# Designing a nanobody against a HicB-like antitoxin

A protein surface that mixes aromatic rings with acidic side chains poses a double problem: a binder must cover nonpolar groups while keeping charged ones paired or in water. Our target, a HicB-like antitoxin domain-containing protein from Pseudomonadota, presents such a surface.

Target sequence: MFLYIAIHKDAETGYGVTVPSLPGCFSYGNTLNQAIEEVKQAILFHIEGMLEDGKEPETNQPALETLITNPDYAGAQWFGIEVNIDHLTFKPERFNVSWPKYILNKVDTYVSQTHDTRSNFLAKAALERINRTEQNVGIAK

Starting nanobody: EVQLVESGGGLVQTGDSLRLSCAASGSIFDIDLIAWFRQAPGKQRELVARVLKDIPPVYADFAKVRFTISRDTAKQTVYLQMSSLRPEDTAVYYCAVLEDPRLYWGQGTQVTVSS

Structure prediction before any mutation:
Amino acid sequence: MFLYIAIHKDAETGYGVTVPSLPGCFSYGNTLNQAIEEVKQAILFHIEGMLEDGKEPETNQPALETLITNPDYAGAQWFGIEVNIDHLTFKPERFNVSWPKYILNKVDTYVSQTHDTRSNFLAKAALERINRTEQNVGIAK
Amino acid sequence: EVQLVESGGGLVQTGDSLRLSCAASGSIFDIDLIAWFRQAPGKQRELVARVLKDIPPVYADFAKVRFTISRDTAKQTVYLQMSSLRPEDTAVYYCAVLEDPRLYWGQGTQVTVSS
Repeated sequence: MFLYIAIHKDAETGYGVTVPSLPGCFSYGNTLNQAIEEVKQAILFHIEGMLEDGKEPETNQPALETLITNPDYAGAQWFGIEVNIDHLTFKPERFNVSWPKYILNKVDTYVSQTHDTRSNFLAKAALERINRTEQNVGIAK
Repeated sequence: EVQLVESGGGLVQTGDSLRLSCAASGSIFDIDLIAWFRQAPGKQRELVARVLKDIPPVYADFAKVRFTISRDTAKQTVYLQMSSLRPEDTAVYYCAVLEDPRLYWGQGTQVTVSS
């Protein structure tokens, strides 16, 4: 995944990095190289958090000329970076399942009442179950 | 110009808990991105935790189990709850907010964990 990054040097504290295509994604480094390394990890964490919340990241970048001329980014140094997101399969995949109709009817009734979708509800429920199971068995880092 | 005030630091013993607070000038809840960073003596400033609107909090590996970031809407304050503190957690802790594309930092609060 290719992204533009904006780097602002703070005269006393180092380098702040933001990602125009991922609003709220940022990193900090005491050196330029550290700030660039840290933003790659920050981008992965940001995208993973979006996917867990059922959101897809913007994959298209604004034109660099548009970014450079935007006065909100005045004083920024601009870089293009590549981040490997292959382990974060965020494009939808279709697959077939066989479920008891009774269970599927309960899901469909619930998502209709809560203004959700079958696909989004099931994906979130699966992630919540996985996270609870890992916490309960004490999977430590 | 955003001004941030951290509080709740101090000297504690290994195994203690501590809660840091961060308040912004104006309304902190108009800013949907808030983070905690820390800087130990002779080390680089590193992310501890961050909160984004509508996205689950992100934690550094050392913080995932022991630290919790939270918000109190009534007090317009963001917290970092730290438990099972270790001497390695000794650092100046900074609150930061992103007002895109710029980060704004507080002055920091010192946390010292004695063995």

All structures and changes in binding here are predictions, not measurements. Numbering is sequential along each chain and follows no antibody scheme. Replacements are always in the binder, and each round starts from the best design so far.

1. L33A shortens a side chain in CDR1, and L103F adds a ring in CDR3. The starting design has no reliable pose, so neither leucine has known partners. The model suggests that binding stays about the same. The pose remains uncertain, and the pair is not kept.

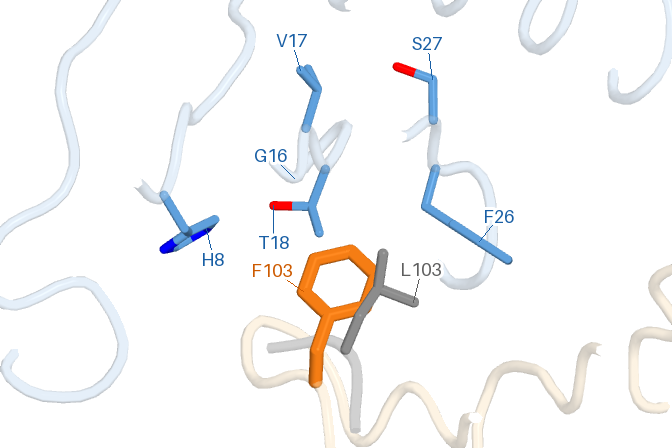
L103F near target H8, T18 and F26, with the old side chain gray, the new one orange and target residues blue. The close-ups each come from a single predicted structure, whose polar contacts are dashed; a bond that most other predictions lack is treated as absent in the text.

2. L33A is now paired with R102P in CDR3, again with no prior contacts to go on. The complex is predicted to form less readily, and both are dropped. Proline restricts a loop, but without a trustworthy pose the cause stays open.

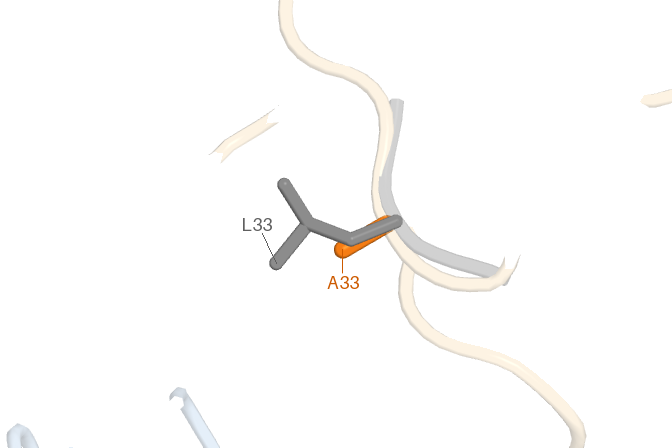
L33A, with the old binder laid onto the new pose and no target residue close enough to draw.

3. P101K and R102Q shift a positive charge along CDR3, whose placement is unknown. Relative to the starting design, they weaken the predicted association and are discarded. No dependable contacts emerge to explain why.

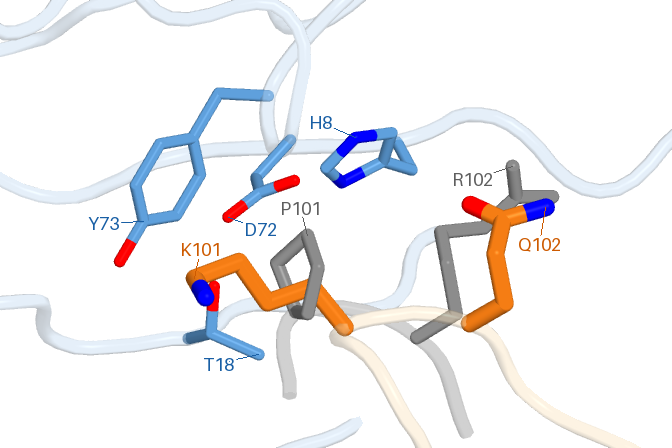
P101K and R102Q with target H8, T18, D72 and Y73.

4. R50S and D54E remove a positive charge and lengthen an acid in CDR2, where no partners are established. The model reports impaired binding, so neither is retained. The complex is still too uncertain to interpret.

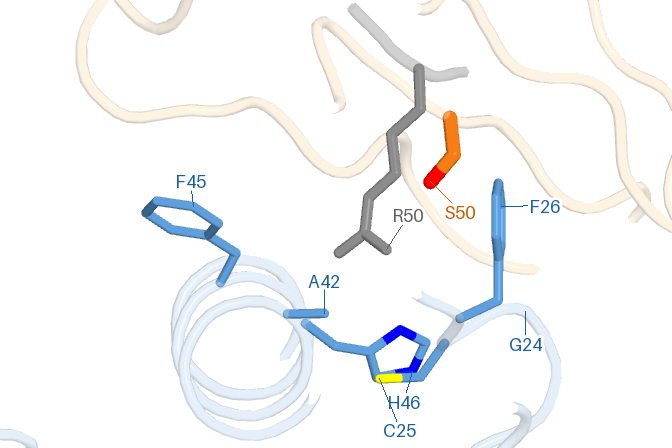
R50S with target F26, A42, F45 and H46.

5. P56R in CDR2 and L98D in CDR3 put charges in place of nonpolar residues with no assigned contacts. According to the prediction, the binder becomes worse at holding the target. It finds no clear pose, and the starting design stays.

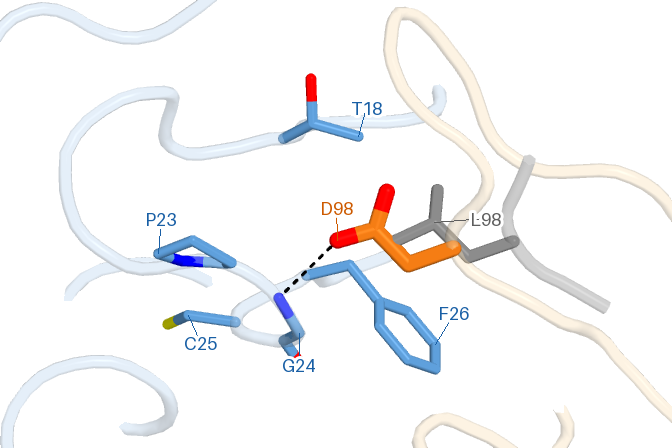
L98D with target T18, G24 and F26.

6. P56R is now paired with V58Y, also in CDR2, with the old contacts likewise unknown. The modeled complex suggests tighter binding, making this the best design so far. A defined pose appears: both new residues lie against target F45, and binder R56 forms salt bridges with target E48 and E52. An arginine and a ring plausibly suit this acidic, aromatic helix, although round 5 shows that arginine here does not guarantee a gain.

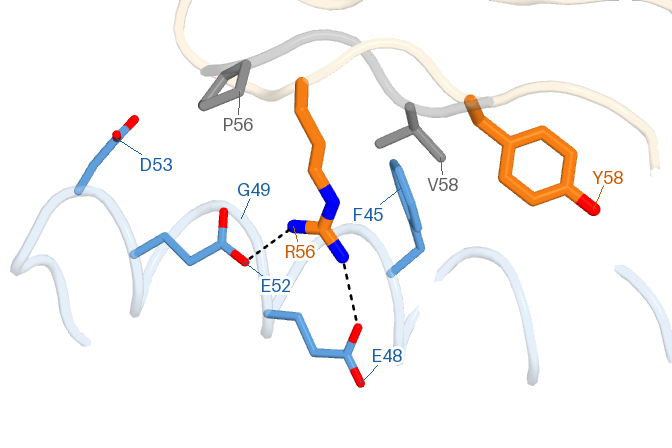
P56R and V58Y with target F45, E48 and E52.

7. A35V enlarges a CDR1 residue that grazes target F26, and D54R reverses a charge at the edge of target D53 and K55. The complex is expected to form less readily, and the pair is dropped. The pose becomes uncertain again. Valine may crowd the target's ring, but the charge reversal could also be responsible.

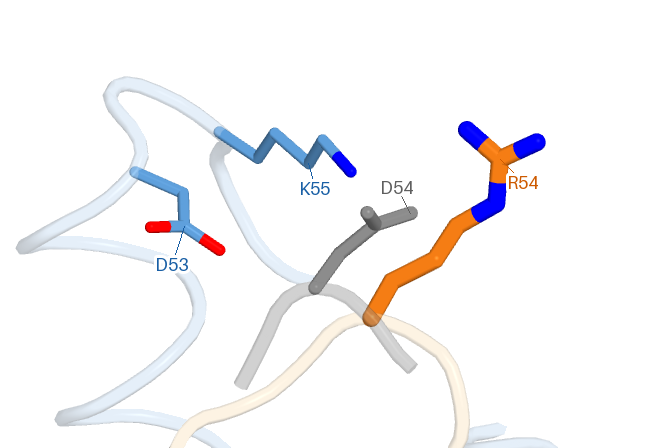
D54R with target D53 and K55.

8. L52P replaces a CDR2 leucine resting on target G24, and P101E replaces a proline touching target H8, T18, D72 and Y73. The predicted association strengthens greatly, and both are carried forward. Binder P52 meets target G24 and H46, while binder E101 hydrogen-bonds to target T18 and stays against D72 and Y73. Binder R56 gains a hydrogen bond to the backbone of target F45. These bonds may outweigh some lost packing and a new approach of like charges, binder D100 and target D72.

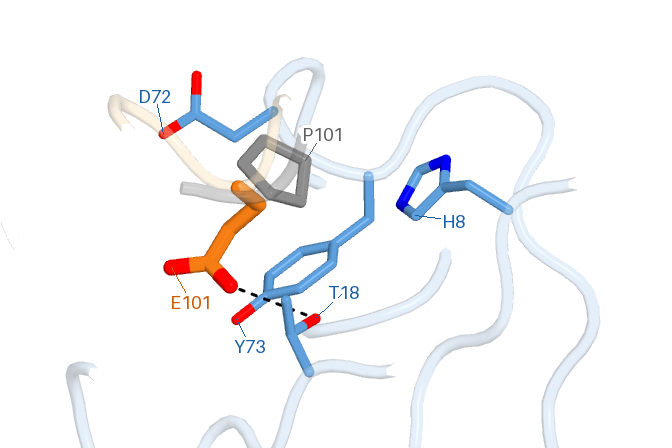
P101E with target H8, T18, D72 and Y73.

9. L33A trims a leucine lying on target F26, and P52V replaces the proline beside target G24 and H46. The model reports improved binding, and both are kept. Binder A33 touches target G24 and F26, while binder V52 retains only the glycine contact. Binder F37 and R50 now reach target F26, and binder I55 reaches target F45. Less bulk may let the surfaces settle closer, although L33A brought no gain in its earlier pairings, which lacked a defined pose.

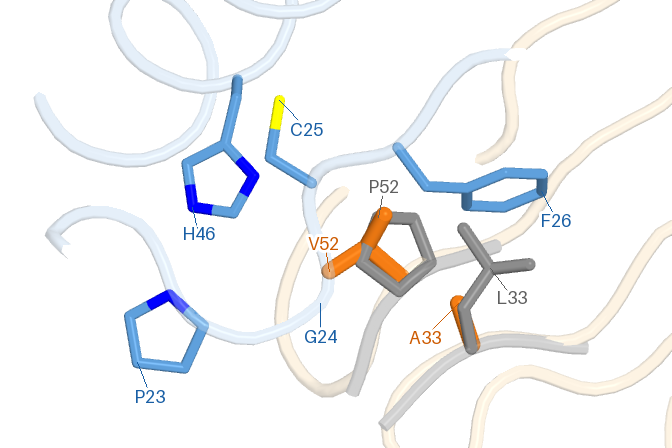
P52V and L33A with target G24, F26 and H46.

10. I55E, R56P and D100R come together. The isoleucine covers target F45, H46, G49 and M50, the arginine engages target F45, E48 and E52, and the aspartate lies near target D72. The binder is predicted to be far worse at holding the target, and the set is rejected. Binder E55 only brushes the helix, P56 has no lasting partner, and R100 hardly reaches target D72. Lost packing and salt bridges probably overwhelm any relief of repulsion.

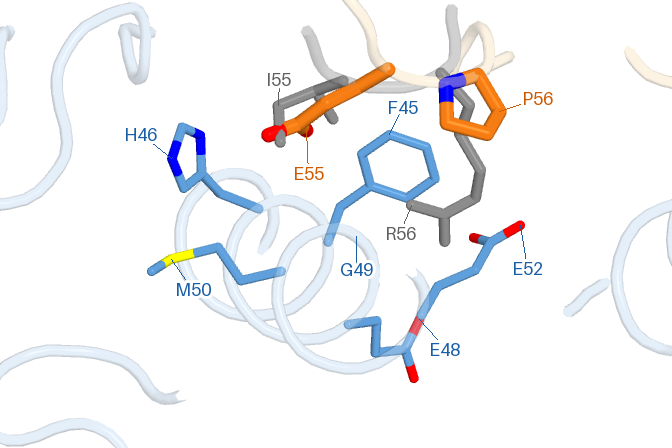
I55E and R56P with target F45, H46, E48, M50 and E52.

11. D32L changes a CDR1 residue that skims target G24, while R56K and Y58F alter residues on target F45, including the salt-bridging arginine. The modeled complex suggests little change in binding, so the round 9 design stays. Binder L32 rests on target P23 and G24. Binder K56 and F58 still meet target F45, and the lysine bridges to target E52. A cation and a ring may suffice, though the leucine's packing could mask a loss.

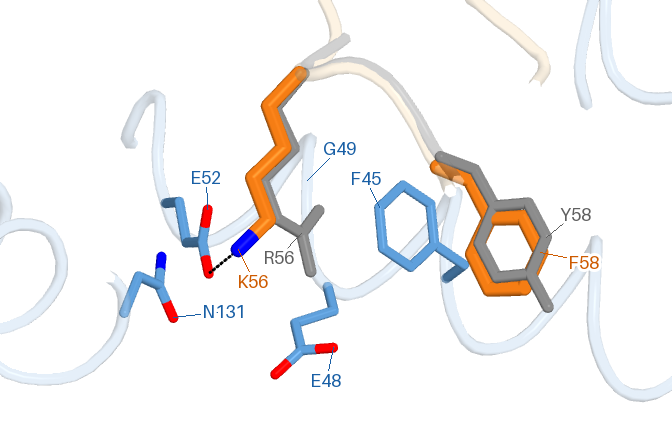
R56K and Y58F with target F45, E48 and E52.

12. R56F removes the arginine paired with target E48 and E52, and D100I removes the acid near target D72. The complex is predicted to form far less readily, and neither is kept. Binder F56 lies on target E52 and binder I100 on target D72, while binder I55 leaves target F45. Covering carboxylates with nonpolar groups while giving up salt bridges is the likely cost.

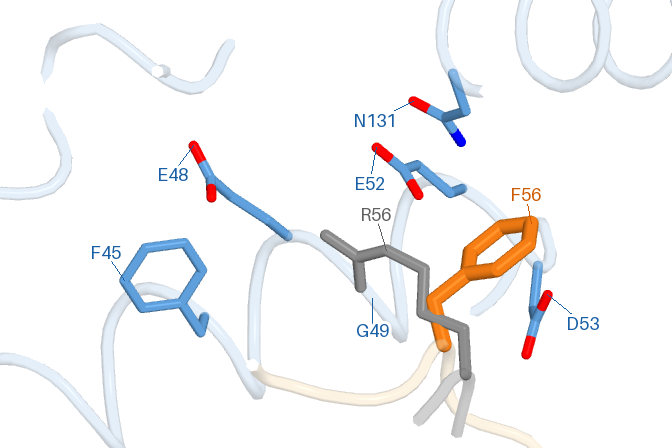
R56F with target F45, E48, E52 and D53.

13. L98M replaces a leucine on target T18, G24 and F26. E101D shortens a glutamate that touches target D72 and now hydrogen-bonds to target Y73. Relative to the best design so far, the computed association weakens, and both are dropped. Methionine keeps the same partners, while aspartate holds target Y73 but loses D72. Shorter reach may matter, as may binder I55 slipping off target F45.

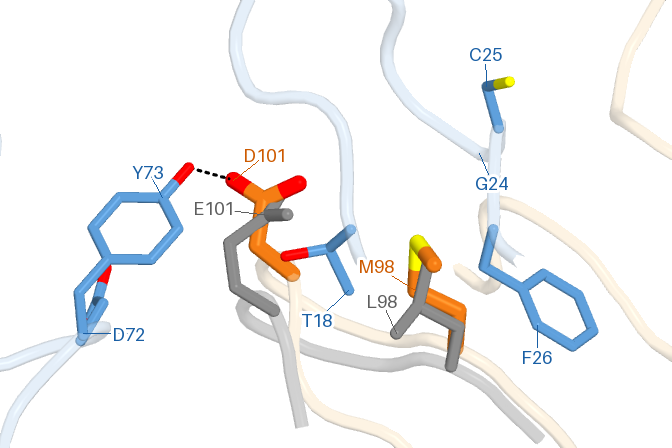
L98M and E101D with target T18, G24, F26, D72 and Y73.

14. I31D, P57T and D100Q change, respectively, a residue without a stable partner, one grazing target F45, and the acid near target D72. The model indicates improved binding, and all are adopted. Binder D31 stays free, and T57 and Q100 make only marginal contact. Elsewhere, binder A35 settles on target F26 and binder Q44 on target Q34. Relief of repulsion is a plausible but unisolated cause. Rounds 10 and 12 also removed this acid, but sacrificed binder R56.

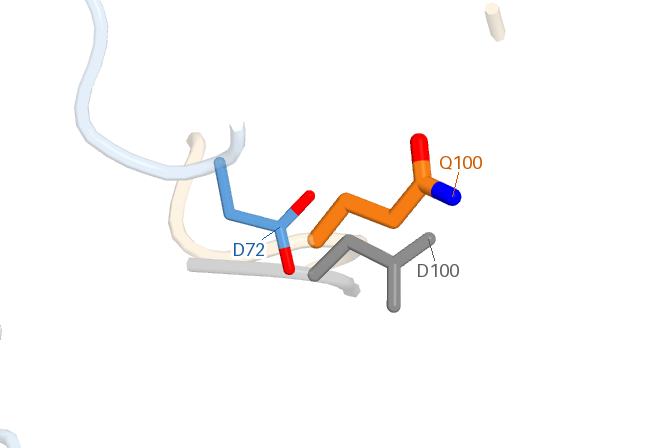
D100Q with target D72.

15. R56I and Y58E replace the salt-bridging arginine and the tyrosine on target F45, while R102L replaces an arginine against target H8. According to the prediction, the binder holds the target far less well, and the set is discarded. Binder E58 and L102 keep the old partners, but binder I56 moves to target H46 and G49, which binder I55 vacates. Losing the salt bridges and placing an acid by an acidic helix probably both hurt.

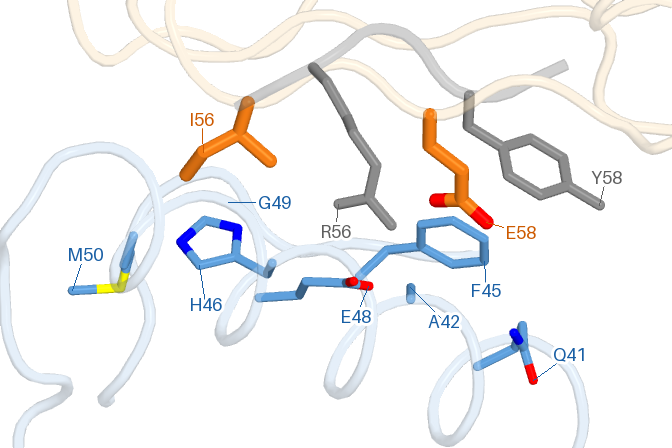
R56I and Y58E with target F45, H46, E48 and G49.

16. R50L removes an arginine that touches target F26 and A42 and hydrogen-bonds to the former's backbone. L98W enlarges the leucine on target T18, G24 and F26. The model suggests much looser binding, and the pair is rejected. No reliable pose survives. A lost hydrogen bond or crowding by tryptophan could explain this, but their effects cannot be separated.

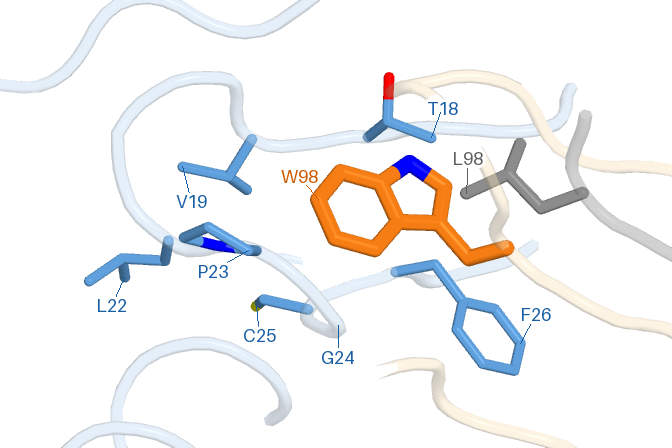
L98W with target T18, P23, G24 and F26.

The overall best design comes from round 14 and carries I31D, L33A, L52V, P56R, P57T, V58Y, D100Q and P101E. Its interface is modeled with confidence, and it is predicted to bind far better than the start.

Final sequence: EVQLVESGGGLVQTGDSLRLSCAASGSIFDDDAIAWFRQAPGKQRELVARVVKDIRTYYADFAKVRFTISRDTAKQTVYLQMSSLRPEDTAVYYCAVLEQERLYWGQGTQVTVSS

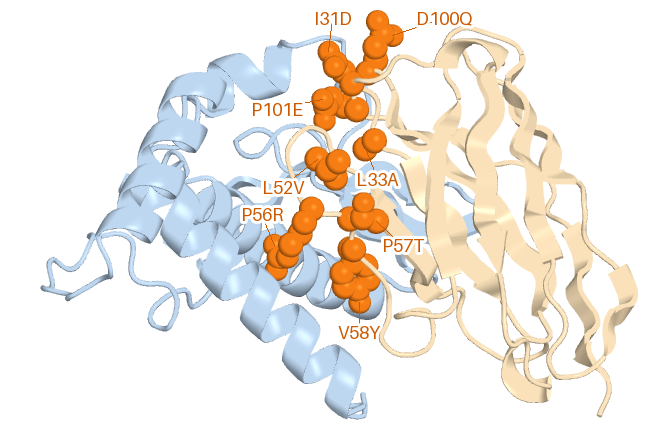
The final complex, with the target pale blue, the binder pale orange and side chains that differ from the start as orange spheres.

What does this target want? Because replacements came in groups, preferences at single positions are inferences. On the helix around target F45, the predictions favor a binder with a nonpolar residue at 55, a ring at 58, and a long cation at 56 to meet target E48 and E52.

Around target G24, F26 and Y28, they favor a close fit: small binder residues at 33 and 35, valine at 52, leucine at 98 and a hydrogen-bonding arginine at 50, supported by binder L103 and framework residues F37, R45 and W105. Near target D72 and Y73, they favor a neutral polar residue at binder position 100 and glutamate's reach at 101. They argue against removing the cation at 56, placing acids at 55 or 58, and adding bulk at 35 or 98.